Scientist: The target is an antibiotic biosynthesis monooxygenase from Streptosporangiales, possibly just one domain of it: MLAVTKHTVSAADEAGFLERAGELVDALRPCHGHVATKIARAADEPSQWLIVSEWENVGSYRRALSAYDVRVRAVPLLATAHDEPSAYEVLLDTETGSRSSDRAQ

The starting binder is a nanobody: EVQLVESGGGLVQPGGSLRLSCTASGMISDFLFMGWYRQAPGNQRELAATIFSDDGTDYADSVKGRFTISRDKNTVYLQMNSLKPEDTAVYYCHLLLLSEDKLLAHYWGQGTQVTVSS

This is the structural model for those sequences.
Amino acid sequence: MLAVTKHTVSAADEAGFLERAGELVDALRPCHGHVATKIARAADEPSQWLIVSEWENVGSYRRALSAYDVRVRAVPLLATAHDEPSAYEVLLDTETGSRSSDRAQ
Amino acid sequence: EVQLVESGGGLVQPGGSLRLSCTASGMISDFLFMGWYRQAPGNQRELAATIFSDDGTDYADSVKGRFTISRDKNTVYLQMNSLKPEDTAVYYCHLLLLSEDKLLAHYWGQGTQVTVSS
Repeated sequence: MLAVTKHTVSAADEAGFLERAGELVDALRPCHGHVATKIARAADEPSQWLIVSEWENVGSYRRALSAYDVRVRAVPLLATAHDEPSAYEVLLDTETGSRSSDRAQ
Repeated sequence: EVQLVESGGGLVQPGGSLRLSCTASGMISDFLFMGWYRQAPGNQRELAATIFSDDGTDYADSVKGRFTISRDKNTVYLQMNSLKPEDTAVYYCHLLLLSEDKLLAHYWGQGTQVTVSS
């Protein structure tokens, strides 16, 4: 599954946002079920940023959000997200075989 | 459903004090983040103070030492001391909740005006 949050970040706040994003990544990385996290900025709208994290399932993401370390180090940044749907089921994935290869056969 | 009711704003002289309160109706026993944002005219909404579920707190540098956030059950307070004209803004209570229907559920108050003017 993908957790996706969108943020509006002014040019003056970019360095601070990236520093806090580093704390978020460090908090999420050791969580059970965490696959990857990416911080991205819209190529044609530099004030619009994404935090995208991939998790084995919704349950692992939900448990991570309840962990103390994540609540202190990651949730403050996530709280600045736009009020939009943030948890997505992956319905089509061209890399499913590579990530799910333990059951490929 | 959660609703946030804010109170305590108003007009005050520089150096004065105000105490904002925000009461959440509904179940908030497992909140992730509760805090106060502020927005001055022409500016983006910014985080002023926050309290976490373990009662840890964090503050914007511009208010550190002057503002104190605290919580009693469903109510969060912002004590604002040594107020400056730069603190003039609409103050919004914010709740981030881990819910069954939404993983990250945002709730906002309607806003309360704080005006610091001589």

Where do they meet?

Colleague: Mostly on a helical surface of the target. Numbering runs sequentially along each chain, with no antibody scheme. The binder's CDR3 lies against target V58, Y61, R62, L65, A79, D83 and A87, while CDR1 and CDR2 reach target Y68, R71, P76 and A79. None of this is measured: every structure and outcome is a computed prediction.

Scientist: The first mutant combines F31M and D58E. In CDR1, F31 grazes target R71; in CDR2, D58 has no lasting contact. How is recognition affected?

Colleague: Predicted recognition is essentially the same, so the starting design remains the baseline. M31 forms a backbone hydrogen bond with target R71, and E58 brushes target P76, to no evident benefit.

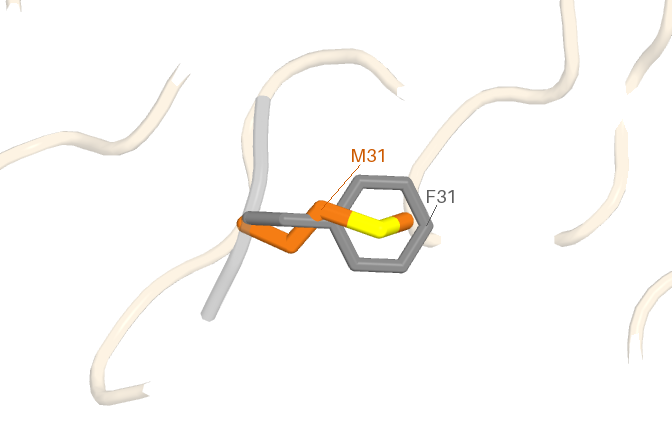
F31M, with the old side chain gray and the new one orange; target residues are blue in close-ups, but none is near enough to draw here. Only one of the repeated predictions is pictured each time, with dashes for its possible hydrogen bonds; only those that persist from model to model count as bonds in the text.

Scientist: Take F31I with F33L, both in CDR1, where F33 rests on target P76 and A79. Do they strengthen binding?

Colleague: Yes, predicted binding is stronger, and both enter the baseline. I31 still only skims target R71. L33 keeps target A79 but leaves P76, and binder H94 loses its contact with A79. Smaller hydrophobic side chains may settle more easily here, though neither mutation can be credited alone.

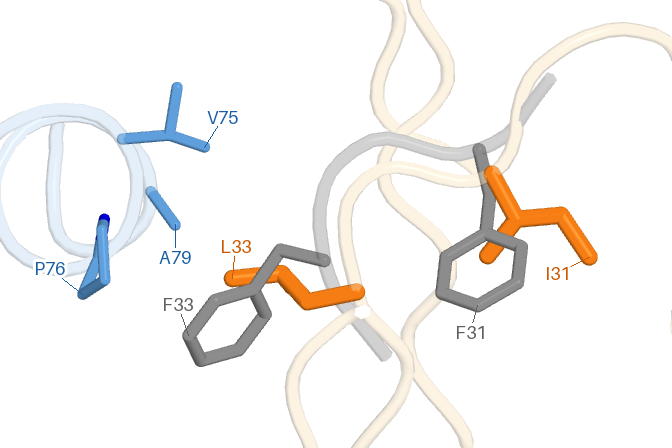
F33L and F31I, with target V75, P76 and A79.

Scientist: In CDR3, L98 lies against target L65 and S66, and E100 just reaches target R62. Do L98F and E100D tighten or loosen the complex?

Colleague: They loosen the modelled complex drastically, leaving no reliable binding arrangement. Aspartate keeps the negative charge, so I suspect the rigid ring at 98 fits poorly against the helix.

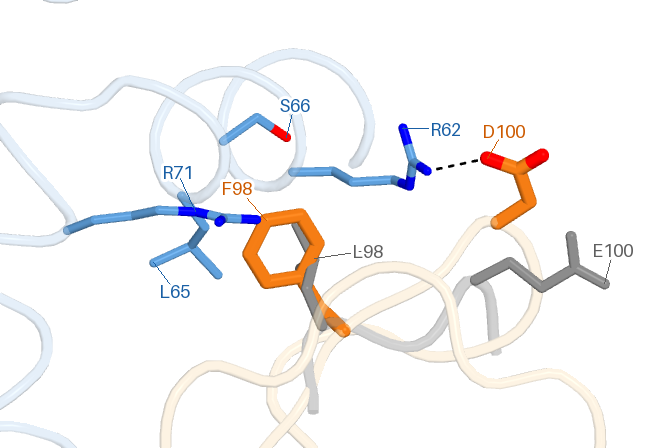
L98F and E100D, with target R62, L65, S66 and R71.

Scientist: Also in CDR3, L96 and H106 both touch target A79, and H106 reaches target D83. With L96I and H106K, is binding stronger or weaker?

Colleague: Much weaker in the prediction, with no trustworthy placement. Lysine might seem a good partner for target D83, but it lacks histidine's flat ring, and isoleucine branches nearer the backbone than leucine. Either could spoil the fit around A79.

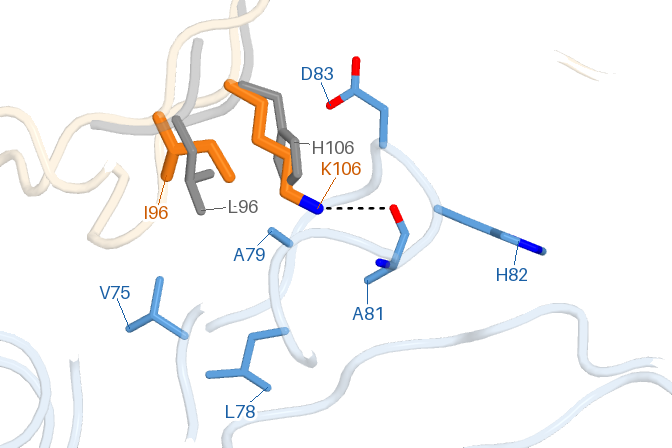
H106K and L96I, with target V75, L78, A79, A81, H82 and D83.

Scientist: The binder's L104, in the same loop, sits on target L65 and L78. Does L104S with H106E reduce the hold?

Colleague: Yes, the predicted hold falls sharply, and the binder finds no dependable position. Serine gives up hydrophobic bulk, while glutamate may be repelled by target D83.

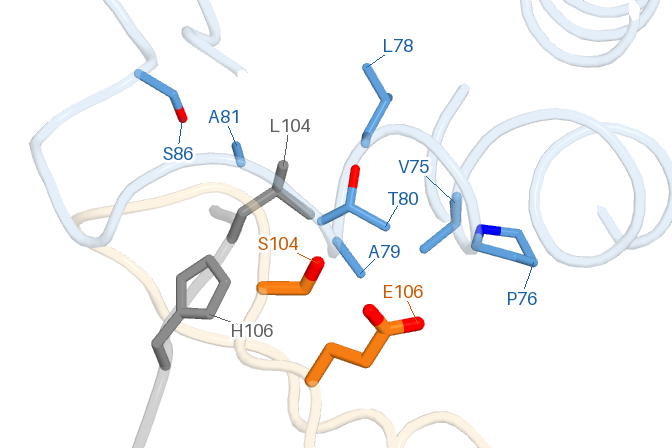
L104S and H106E, with target V75, P76, L78, A79, T80, A81 and S86.

Scientist: What is the consequence of L96Y with L98I, replacing the leucines on target A79 and on L65 and S66?

Colleague: Greatly reduced predicted binding, without a credible docked structure. Tyrosine may be too large at 96, or isoleucine the wrong shape at 98. We keep both leucines.

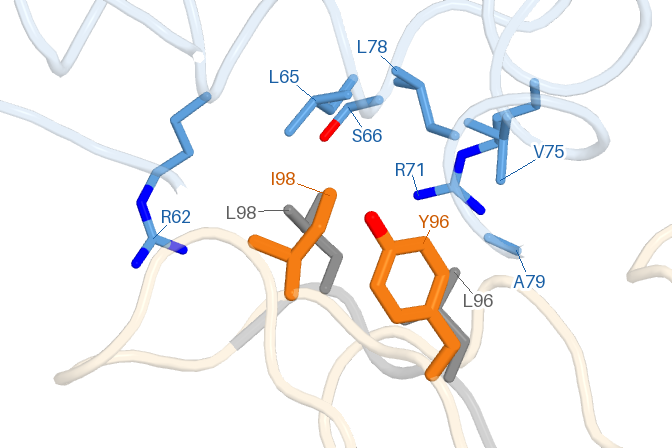
L98I and L96Y, with target R62, L65, S66, R71, V75, L78 and A79.

Scientist: How does L98I with L104N affect recognition? Both original leucines touch target L65.

Colleague: Predicted recognition suffers badly, and the binder's placement is uncertain. Reshaping one leucine and making the other polar probably weakens their shared cover over target L65.

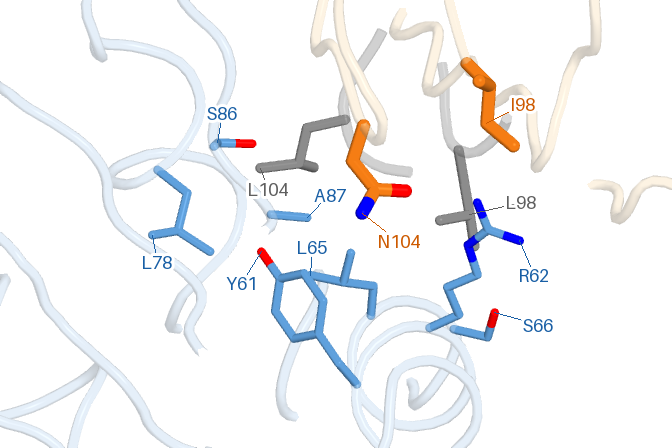
L104N and L98I, with target Y61, R62, L65, S66, L78, S86 and A87.

Scientist: L33 touches target A79, and L103 in CDR3 nestles among target V58, Y61, R62 and A87. Does L33I with L103G strengthen binding?

Colleague: No, predicted binding weakens. I33 moves to target V75, G103 only brushes target Y61, S86 and A87, and binder L98 leaves target S66. New hydrogen bonds, from binder S53 to target R71 and the binder's L104 backbone to target S86, do not compensate. Glycine probably leaves a hollow, though I33 may share the blame.

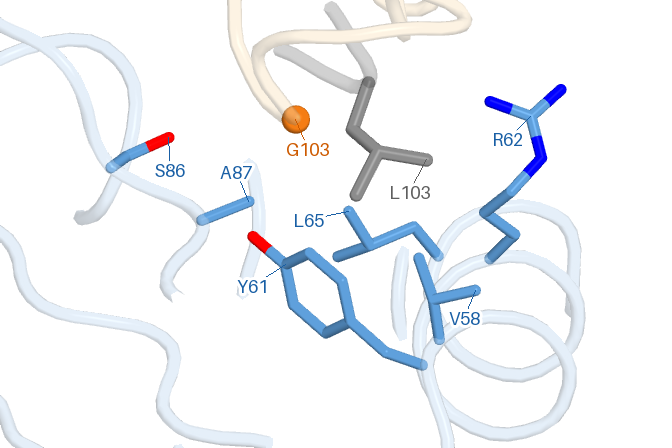
L103G, with target V58, Y61, R62, L65, S86 and A87.

Scientist: Next come L33R, at that A79 contact, and S99K in CDR3, where serine has a backbone hydrogen bond with target R62. Tighter or looser?

Colleague: Far looser in the model, with no convincing complex. Arginine brings charge to a hydrophobic patch, and lysine puts a positive charge near target R62. Either could be costly.

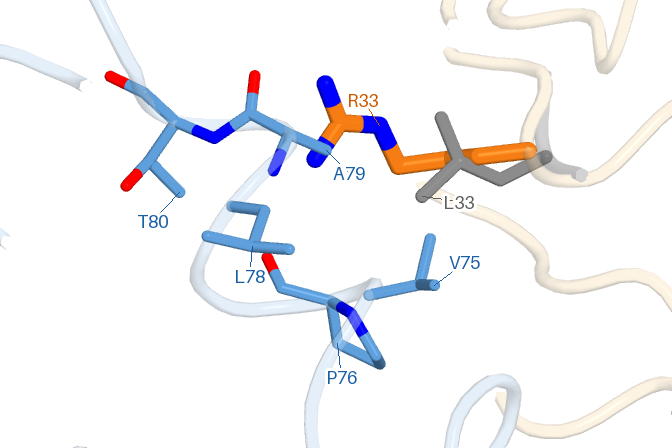
L33R, with the mutant overlaid on the baseline's pose, beside target V75, P76, L78, A79 and T80.

Scientist: Now L33I comes with L104M, changing the leucines on target A79 and on L65 and L78. Stronger or weaker?

Colleague: Weaker, by prediction. M104 retains both of leucine's partners. I33 again trades target A79 for V75, and binder L98 again leaves target S66. The repetition suggests isoleucine shifts the fit, although it never appears alone.

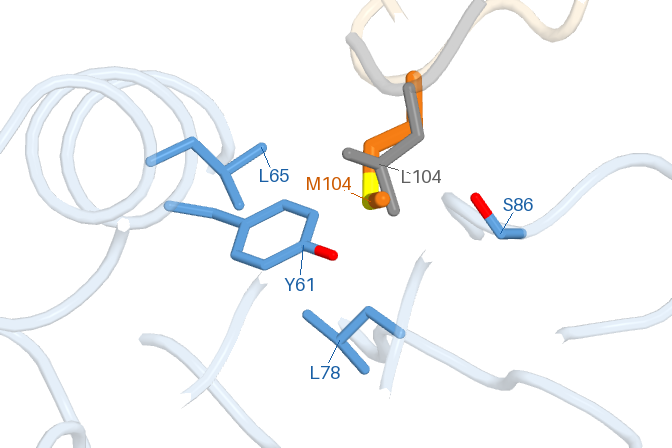
L104M, with target Y61, L65, L78 and S86.

Scientist: F52 in CDR2 leans on target P76, and H106 on target A79 and D83. Does F52A with H106S reduce the hold?

Colleague: Yes, severely: the prediction offers no reliable arrangement. Two rings give way to small side chains, presumably losing packing. All three mutants replacing H106 fare this way, but each carries a second mutation.

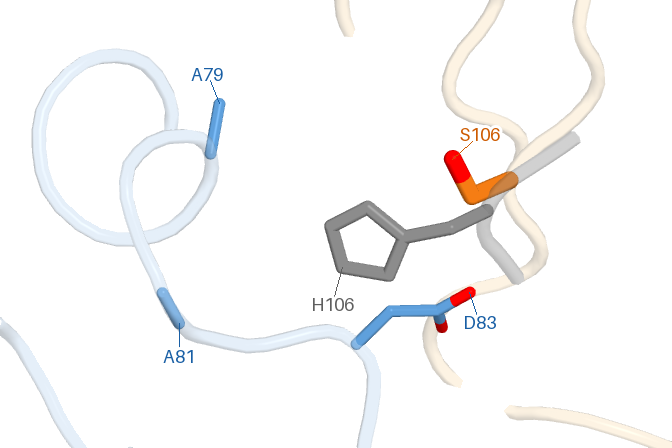
H106S, with target A79, A81 and D83.

Scientist: What follows from F52T with E100D, replacing the ring on target P76 and the glutamate that grazes target R62?

Colleague: Enhanced predicted binding, and both join the baseline. T52 still touches target P76, so that contact needs no ring. D100 gains a backbone hydrogen bond with target R62, and binder S53 bonds to target R71, while binder L98 and L104 lose target S66 and L78 respectively. The shorter acid may seat the loop better. Its presence here also points to L98F as the earlier problem.

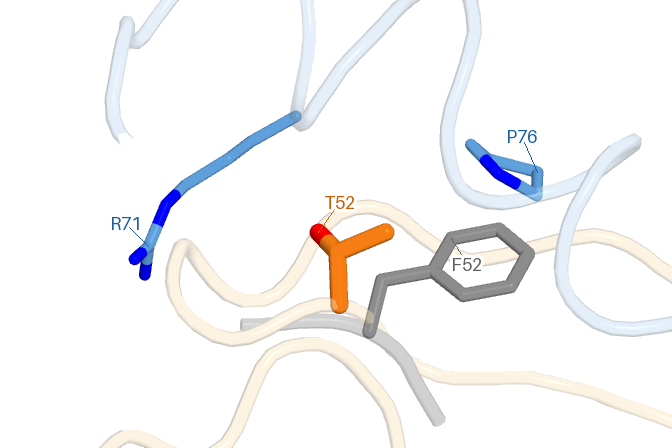
F52T, with target R71 and P76.

Scientist: In CDR2, D54 rests against target Y68, and D58 has no steady partner. How do D54F and D58N affect recognition?

Colleague: Predicted recognition improves, and both are carried forward. F54 lies against target Y68 and R71, N58 remains unpartnered, and binder T52 leaves target P76. An aromatic ring plausibly suits the flat faces of tyrosine and arginine, but removing the charge at 58 could also matter.

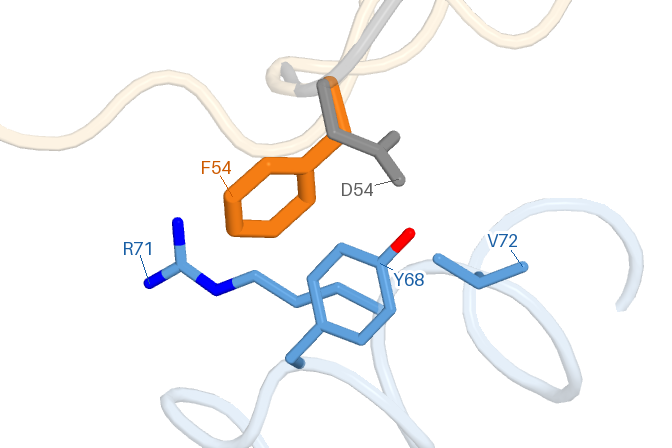
D54F, with target Y68, R71 and V72.

Scientist: In this baseline, D30 in CDR1 forms a salt bridge with target R71, and H94 in CDR3 is back on target A79. Does D30N with H94I strengthen binding?

Colleague: No, predicted binding is far weaker. N30 makes only a hydrogen bond with R71, and I94 scarcely reaches A79. Binder I31 gains a backbone hydrogen bond with R71, and binder L33 and T52 pick up target P76. Those additions apparently cannot replace the charge pair, the histidine's fit, or both.

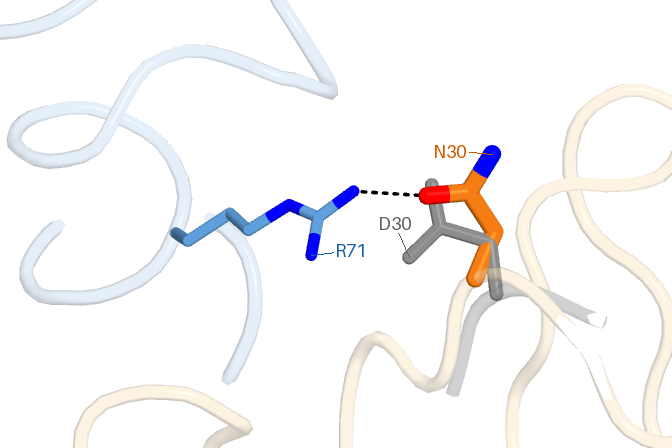
D30N, with target R71.

Scientist: F54 touches target Y68 and R71, and L104 touches target L65. Do F54Y and L104S tighten or loosen the complex?

Colleague: They loosen the modelled complex. Y54 keeps both partners and adds target V72, while S104 swaps L65 for a hydrogen bond with target S86. Lost hydrophobic packing is the likelier cause. This mutant still docks, hinting that H106E contributes to the earlier loss with L104S, though the baseline differs.

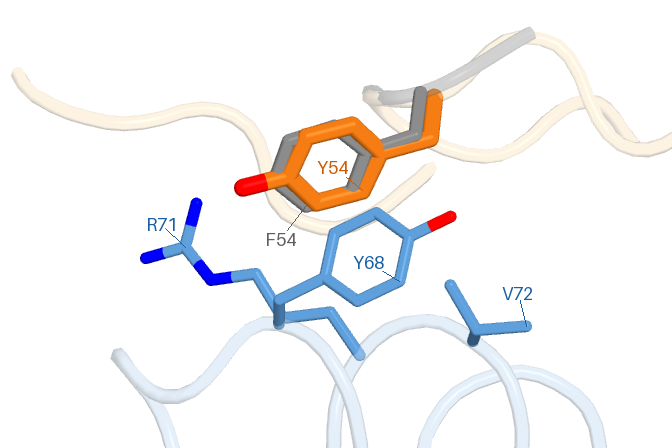
F54Y, with target Y68, R71 and V72.

Scientist: D30 pairs with target R71, which S53 in CDR2 now only brushes. With D30G and S53D, stronger or weaker?

Colleague: Weaker in the prediction. G30 has no lasting contact, D53 takes over the salt bridge, and binder L33 loses a contact it has in the baseline with target V75. The acid's location seems to matter, or glycine may make CDR1 too flexible.

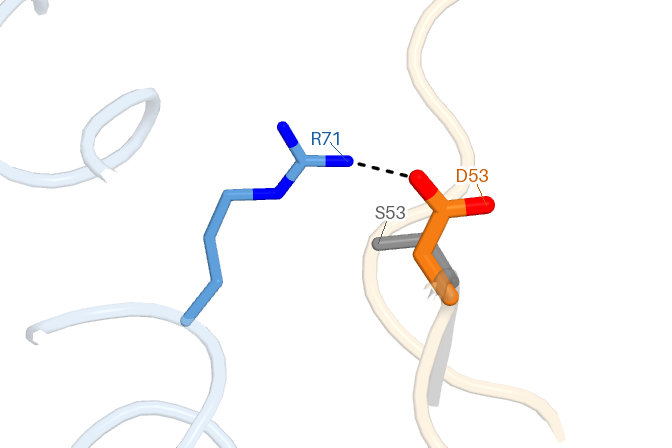
S53D, with target R71.

Scientist: Does F54D with S99E reduce the hold? They replace the ring on target Y68 and R71, and the serine whose backbone bonds to target R62.

Colleague: No, the predicted hold is about the same, and the baseline stays. D54 touches only Y68, E99 merely grazes R62, and binder T52 regains target P76. Either the changes offset each other or F54 matters less than its contacts suggest.

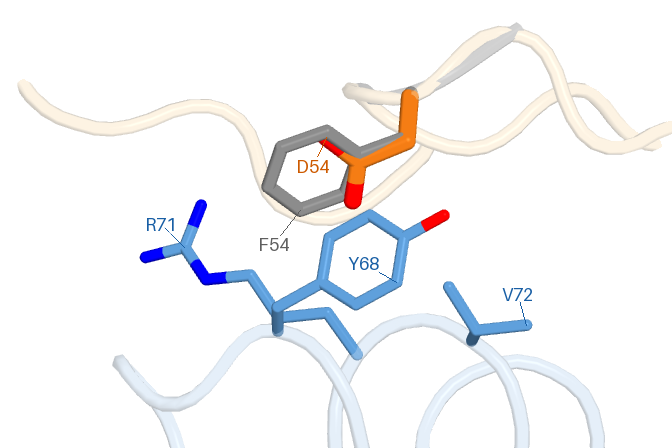
F54D, with target Y68, R71 and V72.

Scientist: Which design comes out best overall?

Colleague: The one carrying F31I, F33L, F52T, D54F, D58N and E100D. It has a confidently modelled interface and is predicted to bind far better than the start: EVQLVESGGGLVQPGGSLRLSCTASGMISDILLMGWYRQAPGNQRELAATITSFDGTNYADSVKGRFTISRDKNTVYLQMNSLKPEDTAVYYCHLLLLSDDKLLAHYWGQGTQVTVSS

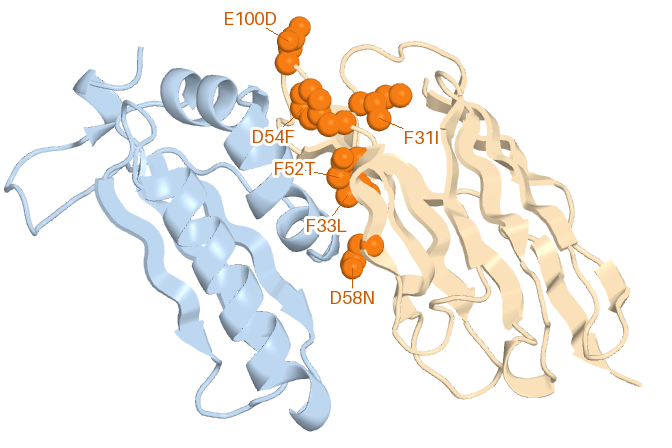
The whole final complex, with the target pale blue, the binder pale orange and side chains that differ from the start as orange spheres.

Scientist: So what does this target want from a binder?

Colleague: The predictions favor hydrophobic packing along its helices, with acids beside two arginines. That means binder leucines at 98 and 104 on target L65, at 103 against target V58, Y61 and R62, at 32 on target R71 and V75, and at 33 and 96 around target A79. Binder H94 and H106 also cover A79, with H106 reaching target D83. Binder D30 pairs with target R71, and D100 with target R62, supported by the backbone of binder S99. Threonine suffices at binder position 52, and phenylalanine at 54 suits target Y68 without appearing essential.

The predictions disfavor mutants that shrink, enlarge, rebranch or add polarity to the interface leucines, replace either histidine, remove the acid at 30, or put positive charge at 33 and 99. Because the mutations come in pairs, each individual preference remains an inference.